A threonine, set in the loop just before the target's last strand, was the most distinctive residue of this site: two side chains of the starting antibody converged on it. The target was a DUF4258 domain-containing protein from Methylotuvimicrobium, and the binder was an antibody Fv.

Target sequence: MIEITANEARRLVRRGIVDSFRINNDSNRIRVFIVIGSEAGHVLNTSYPTIESAQRAIDELNWTGAVVID

Starting design: VH: QVQLVQSGAEVKKPGSSVKVSCKASGGSISKQLISWVRQAPGQGLEWMGWILPSESSINYAQKFQGRVIITADESSNTAYMELNSLKSEDTAVYYCAKQAYYIIKSKVKIRPLNFNIWGQGTMVTVSS VL: DIVLTQTPLSLPVSLGDQASISCRSSQSLLSSDGTNYLHWYLQKPGQSPKLLIYKASNRFSGVPDRFSGSGSGTDFTLKISRVEAEDLGVYFCSQTYQDSPVTFGAGTKLELK

The predicted pose of the binder on its target:
Amino acid sequence: MIEITANEARRLVRRGIVDSFRINNDSNRIRVFIVIGSEAGHVLNTSYPTIESAQRAIDELNWTGAVVID
Amino acid sequence: QVQLVQSGAEVKKPGSSVKVSCKASGGSISKQLISWVRQAPGQGLEWMGWILPSESSINYAQKFQGRVIITADESSNTAYMELNSLKSEDTAVYYCAKQAYYIIKSKVKIRPLNFNIWGQGTMVTVSS
Amino acid sequence: DIVLTQTPLSLPVSLGDQASISCRSSQSLLSSDGTNYLHWYLQKPGQSPKLLIYKASNRFSGVPDRFSGSGSGTDFTLKISRVEAEDLGVYFCSQTYQDSPVTFGAGTKLELK
């Protein structure tokens, strides 16, 4: 599991290698995972107070594909 | 960034069929939610259906059910829309467009959102 | 089907004017997730539509801040604080509250007086 910044995630999106983003809420800790291929090996280095705030963070990465909400 | 390039204009006779292509570049079409939307001359926009190949999921507007076939060919990275039994009322510009979407795992549901990338449009004219 | 009613259908303006376009829905577009599934597009003459505002109030990347969206439930408004020549064209609202069909408003033509 690699923690990355929003800028690093934005670069992955521009490269066209991201398959999906995943929003996970574990014990009120909402985190955003980046899925490349079959693996959710990257995670944003911050957590979010709500599902909606996590969604907005993904929107700001110019992501136009799938967002999986656990 | 994904781009969508459509096939050229077509002139068709009533009763025939048309198949419009929509080639994606900058990303695999497999994970793209691709919709087809048409616009008759001087008219508004009308949604026809969408395909999401990675989920083997297709949805057609009820108005077009039975006349429209939407497919995708992953090897050529191209989506297709075929409209059968053409009438003069089908004269329109046909767009493919990429939708944003959520997958809500708790409900096993695809939630389509806004159209964020549009093809250039394909004029289909149906005249006798 | 959800019907979206846009007013006005034609909006003549001078450059620099403020413009306001209404979209009223036949049923609420506010989902239990707190999201309004209402989006705004601009179609310039001879071009494909382009996304301006998604989920009622979020500006899409690259859209100037003179565009703003507001409203909730059944009543939505798009505002342009100072109209520029590049803003002329037809504005559509669209809803994705229903899985099928996606529907559009009839459009509002923003044109010079």

Residues are numbered sequentially along each chain, not by an antibody scheme. All structures and binding effects were computed rather than measured.

At the start, that threonine, target Thr64, met heavy-chain Lys98 and Asn116. Heavy-chain residues 101 to 105, in CDR-H3, ran along the target strand from Ala66 to Ile69, while light-chain Tyr54 and Lys55 held Asp59 on a target helix.

## Mutant 1: light-chain 55

Light-chain Lys55Thr weakened predicted binding, so the starting sequence remained the working design. This CDR-L2 lysine had formed a salt bridge with target Asp59. The mutant could not be placed reliably, but a short, neutral threonine would be unable to supply that charge pair.

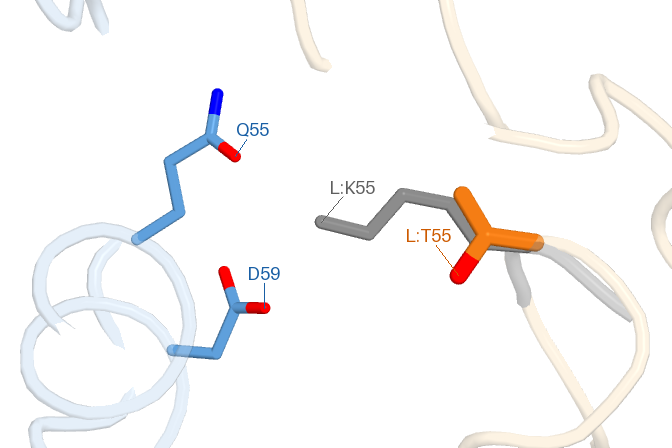
Light-chain Lys55Thr, overlaid on the earlier pose near target Gln55 and Asp59, with the old side chain gray, the new one orange and target residues blue. Each close-up shows one of several predicted models, with close polar atoms joined by dashes; the text counts only contacts that most of the models share.

## Mutant 2: heavy-chain 101 and 102

Heavy-chain Tyr101Gln/Tyr102Asn came out behind in the prediction. Tyr101 had rested on target Ala66 and paired its backbone with Val67, while Tyr102 lay against target Gln55, Val67 and Ile69. No dependable pose emerged. Small amides probably covered this largely nonpolar patch poorly, though the two effects could not be separated.

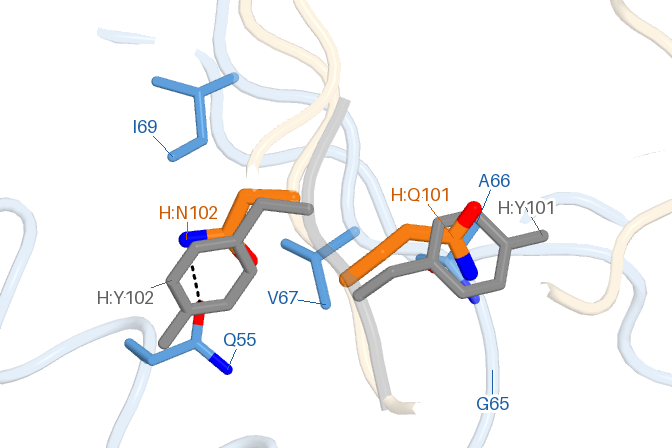
Heavy-chain Tyr101Gln/Tyr102Asn with target Gln55, Ala66, Val67 and Ile69.

## Mutant 3: heavy-chain 104 and 116

Heavy-chain Ile104Pro/Asn116Gln was expected to reduce affinity. Ile104 had only grazed target Ile69, and Asn116 had leaned on target Thr64. The new arrangement was uncertain. Proline may have distorted the strand-pairing backbone, or the longer glutamine may have fitted badly.

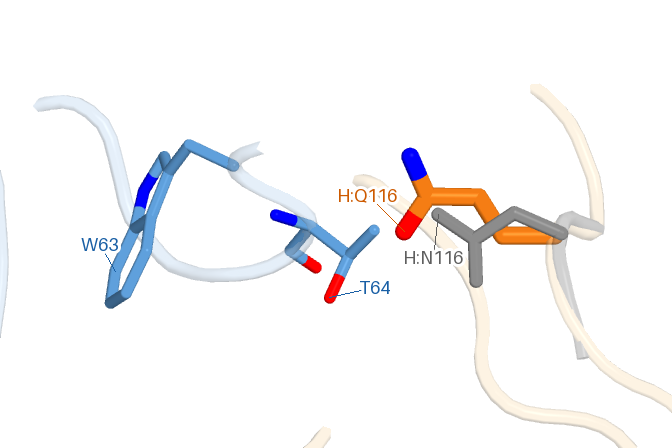
Heavy-chain Asn116Gln, overlaid on the earlier pose beside target Trp63 and Thr64.

## Mutant 4: heavy-chain 103, light-chain 97

With heavy-chain Ile103Leu/light-chain Tyr97Phe, predicted binding was much stronger, and this became the working design. Leucine kept isoleucine's backbone hydrogen bonds to target Val67 and Ile69 and its contact with Val68. Light-chain position 97, in CDR-L3, had no lasting target contact before or after.

Two hydrogen bonds appeared elsewhere, one joining the backbones of heavy-chain Tyr101 and target Gly65, the other linking heavy-chain Asn114 to target Thr64. CDR-H3 may have settled into a better fit, but neither substitution could be credited alone.

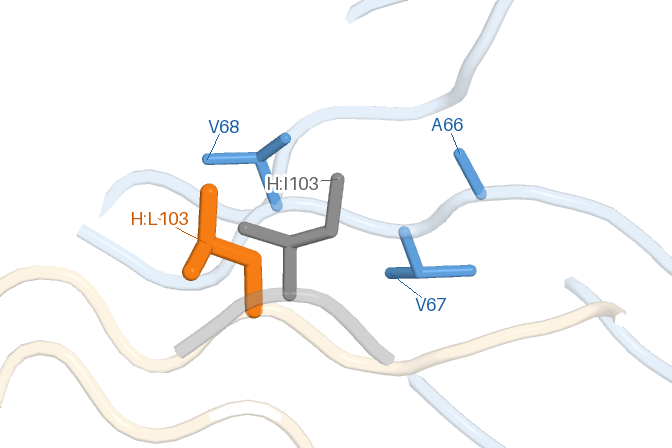
Heavy-chain Ile103Leu with target Ala66, Val67 and Val68.

## Mutant 5: light-chain 33 and 60

Light-chain Asp33Arg/Phe60Tyr fell far behind the new working design in the prediction. In CDR-L1, Asp33 had scarcely reached target Glu52 and Gln55, whereas arginine lay against Glu52 and formed a salt bridge. Both rings at position 60 contacted target Thr64, which lost its hydrogen bond to heavy-chain Asn114 and gained one to heavy-chain Asn116. These contacts did not readily explain so large a drop, and an added salt bridge was no guarantee of a gain.

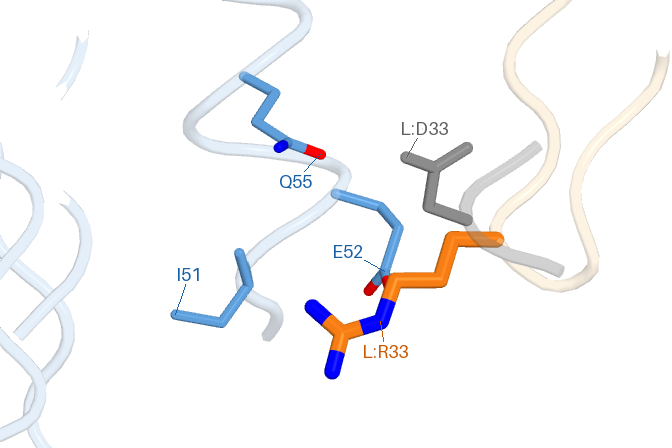
Light-chain Asp33Arg with target Ile51, Glu52 and Gln55.

## Mutant 6: heavy-chain 102

Heavy-chain Tyr102Phe was predicted to destabilize the complex greatly. Tyrosine had covered target Gln55, Val67 and Ile69, and the mutant had no trustworthy pose. Only the hydroxyl was removed, suggesting that a polar tip mattered here, although no specific hydrogen bond accounted for it.

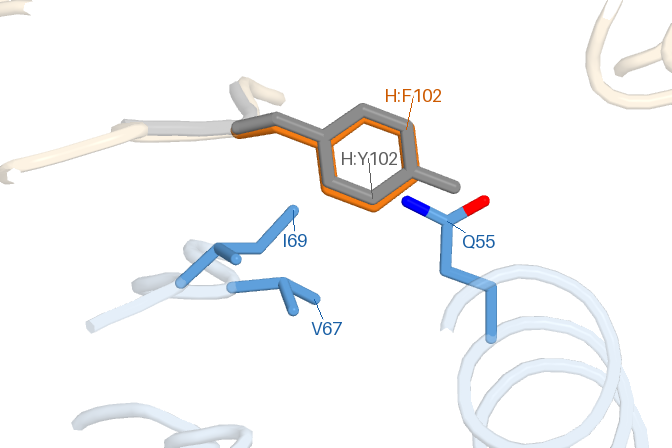
Heavy-chain Tyr102Phe with target Gln55, Val67 and Ile69.

## Mutant 7: heavy-chain 114, light-chain 55

Predicted binding was much weaker for heavy-chain Asn114Ser/light-chain Lys55Arg. The asparagine had hydrogen-bonded to target Thr64, and the lysine had made both close contact and a salt bridge with target Asp59. The new contacts could not be established. Serine remains polar and arginine positive, so reach or shape may have mattered at either site.

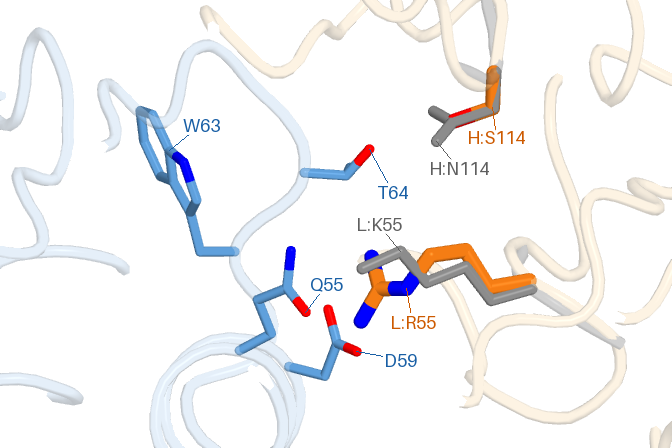
Heavy-chain Asn114Ser/light-chain Lys55Arg, overlaid on the earlier pose near target Asp59 and Thr64.

## Mutant 8: light-chain 54

Light-chain Tyr54Pro was expected to reduce affinity sharply. This framework tyrosine had hydrogen-bonded to the backbone of target Asp59 and Trp63 and pressed against Thr64. Proline merely brushed Thr64, which also traded a hydrogen bond with heavy-chain Asn114 for one with heavy-chain Asn116. Losing the aromatic ring and its hydroxyl probably left the target loop less supported.

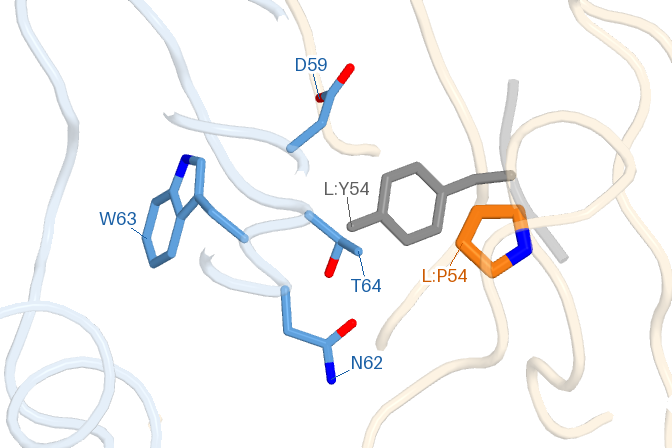
Light-chain Tyr54Pro with target Asp59, Asn62, Trp63 and Thr64.

## Mutant 9: heavy-chain 105

The prediction put heavy-chain Lys105Trp far behind. Lysine had stretched along target Val68 and Asp70, its backbone bonded to Ile69. The mutant's placement was unresolved, but a flexible, positive side chain plausibly suited the strand's acidic end better than a bulky indole.

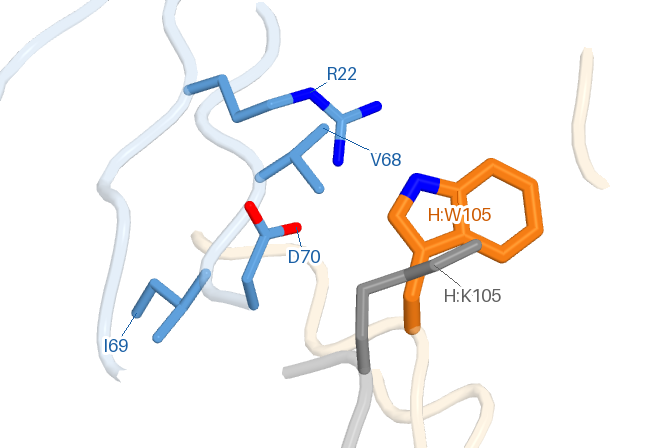
Heavy-chain Lys105Trp with target Arg22, Val68, Ile69 and Asp70.

## Mutant 10: heavy-chain 116

Heavy-chain Asn116Asp was predicted to stabilize the complex and was carried into the working design. Asparagine had hydrogen-bonded to the backbone of target Thr64. Aspartate stayed against that residue but bonded to its side chain, while light-chain Tyr54 lost its packing there. A carboxylate is a good acceptor for a threonine hydroxyl, which may explain the gain, and unlike the glutamine tried earlier it adds no length.

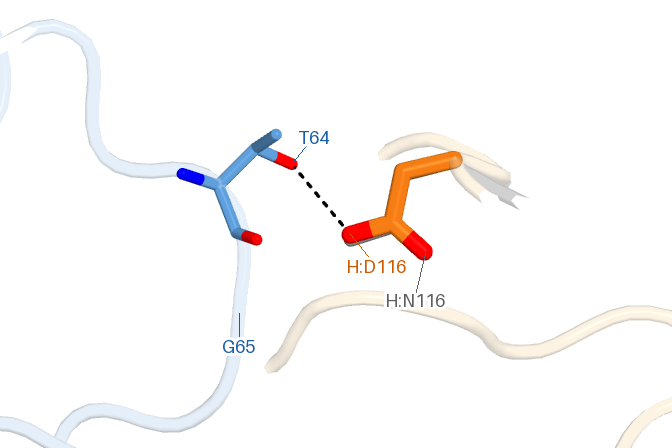
Heavy-chain Asn116Asp with target Thr64 and Gly65.

## Mutant 11: heavy-chain 108, light-chain 98

Heavy-chain Val108Gly/light-chain Gln98Gly left predicted binding essentially unchanged and was not kept. These positions, in CDR-H3 and CDR-L3 respectively, made no persistent target contact in either form, so their side chains apparently contributed little.

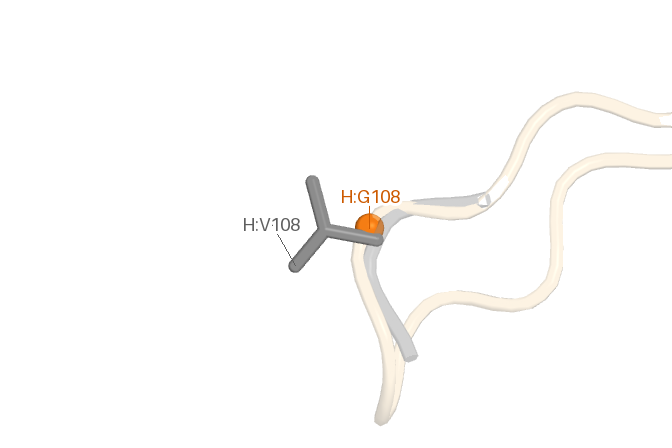
Heavy-chain Val108Gly, with no target residue near enough to draw.

## Mutant 12: heavy-chain 100 and 101

A large loss of affinity was predicted for heavy-chain Ala100Phe/Tyr101Ser. Ala100 had nestled against target Thr64 and Gly65. Tyr101 had covered target Ala66 and made backbone bonds to Gly65 and Val67. Without a reliable mutant pose, crowding by phenylalanine and loss of the tyrosine ring both remained possible causes.

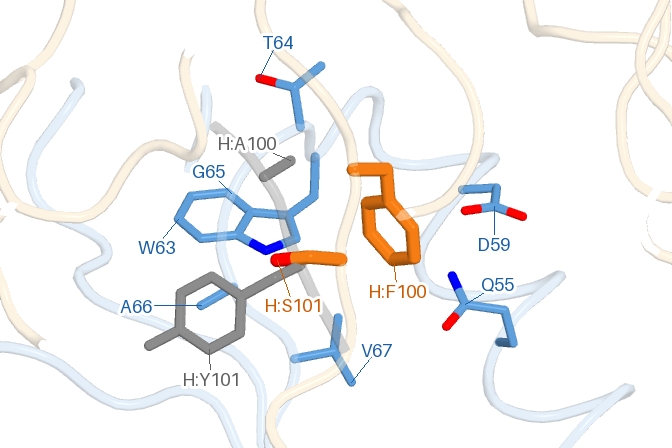
Heavy-chain Ala100Phe/Tyr101Ser with target residues including Thr64, Gly65, Ala66 and Val67.

## Mutant 13: heavy-chain 57

Heavy-chain Ser57Lys came out about level in the prediction and was not adopted. Neither residue at this CDR-H2 position engaged the target steadily, so the added charge presumably found no partner.

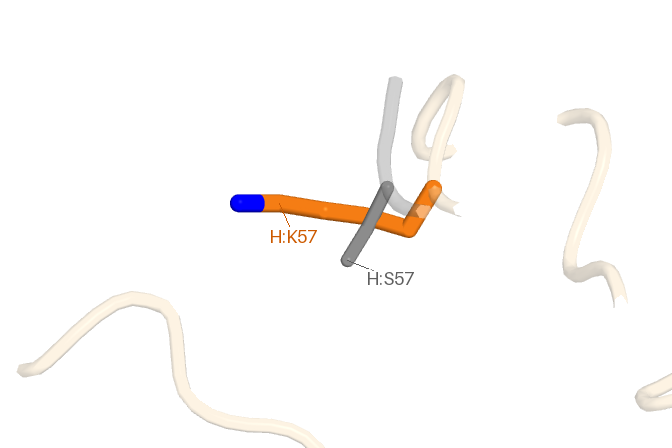
Heavy-chain Ser57Lys, with no target residue within drawing range.

## Mutant 14: heavy-chain 103, light-chain 59

Heavy-chain Leu103Gly/light-chain Arg59Phe made predicted binding far weaker. Leucine had sat on target Val68 with its backbone bonded to Val67 and Ile69, whereas the CDR-L2 arginine hardly touched target Asn62. The mutant's binding mode was unclear. Glycine may have removed packing and loosened the paired strand, but phenylalanine could also have contributed.

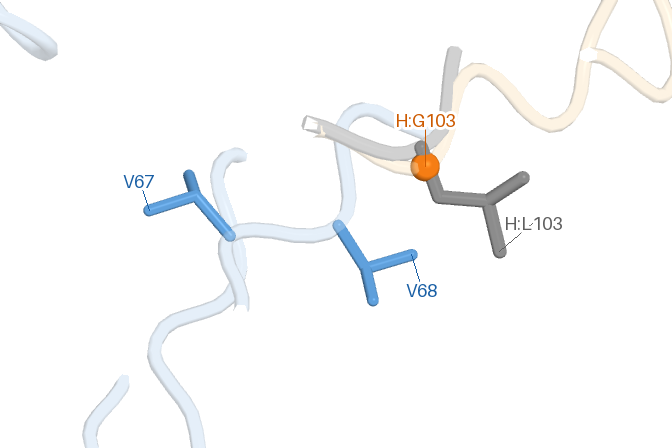
Heavy-chain Leu103Gly with target Val67 and Val68.

## Mutant 15: heavy-chain 102 and 103

Heavy-chain Tyr102Ile/Leu103Phe was predicted to destabilize the complex severely. Isoleucine still reached target Ile69 but no longer Gln55 or Val67, while phenylalanine preserved leucine's contacts. Heavy-chain Tyr101 lost its backbone bond to target Gly65. A new salt bridge from heavy-chain Lys105 to target Asp70, and renewed contact between light-chain Tyr54 and target Thr64, apparently could not compensate.

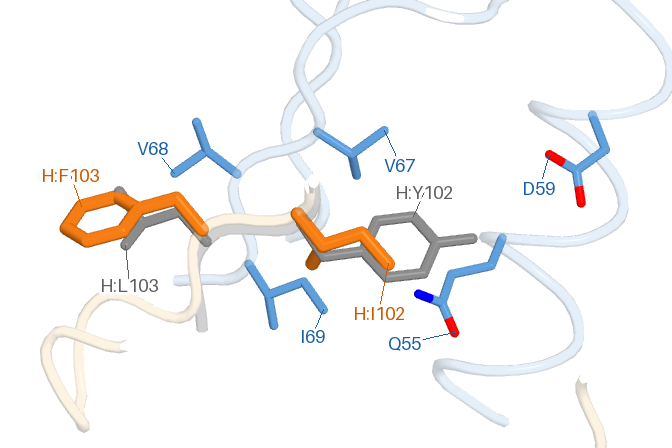
Heavy-chain Tyr102Ile/Leu103Phe with target Gln55, Val67, Val68 and Ile69.

## The final design

Mutant 10 was the best overall, carrying heavy-chain Ile103Leu/Asn116Asp and light-chain Tyr97Phe. Its predicted binding was far stronger than the starting design's, and its interface was modelled with confidence.

Final design: VH: QVQLVQSGAEVKKPGSSVKVSCKASGGSISKQLISWVRQAPGQGLEWMGWILPSESSINYAQKFQGRVIITADESSNTAYMELNSLKSEDTAVYYCAKQAYYLIKSKVKIRPLNFDIWGQGTMVTVSS VL: DIVLTQTPLSLPVSLGDQASISCRSSQSLLSSDGTNYLHWYLQKPGQSPKLLIYKASNRFSGVPDRFSGSGSGTDFTLKISRVEAEDLGVYFCSQTFQDSPVTFGAGTKLELK

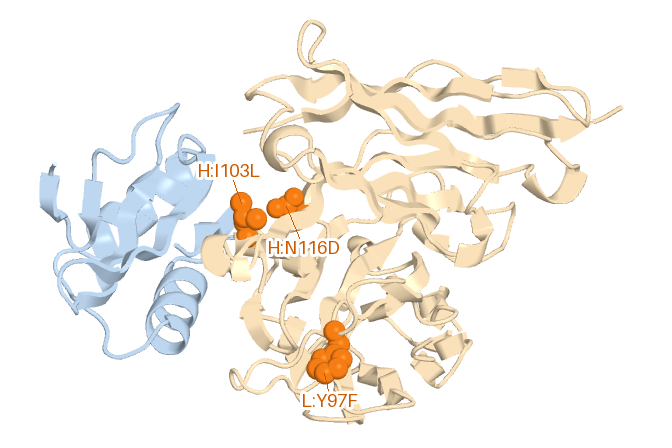
The final complex, with the target pale blue, the binder pale orange and side chains that differ from the start as orange spheres.

The predictions favored a binder whose CDR-H3 paired backbone to backbone with target Gly65, Val67 and Ile69. Along that heavy-chain stretch, single substitutions supported tyrosine over phenylalanine at 102 and lysine over tryptophan at 105. A small residue at 100, an aromatic at 101 and leucine at 103 were supported only by paired changes.

Around target Thr64, the preferred arrangement used short hydrogen-bonding side chains, heavy-chain Asn114 and Asp116, with light-chain Tyr54 and Phe60 nearby. Target Asp59 was best matched by lysine at light-chain 55. The changes to avoid were proline or glycine in the paired strand, added bulk along it, and removal of the contacting tyrosines. Even conservative swaps at the interface could be costly in the prediction, while mutants confined to noncontacting positions made little difference.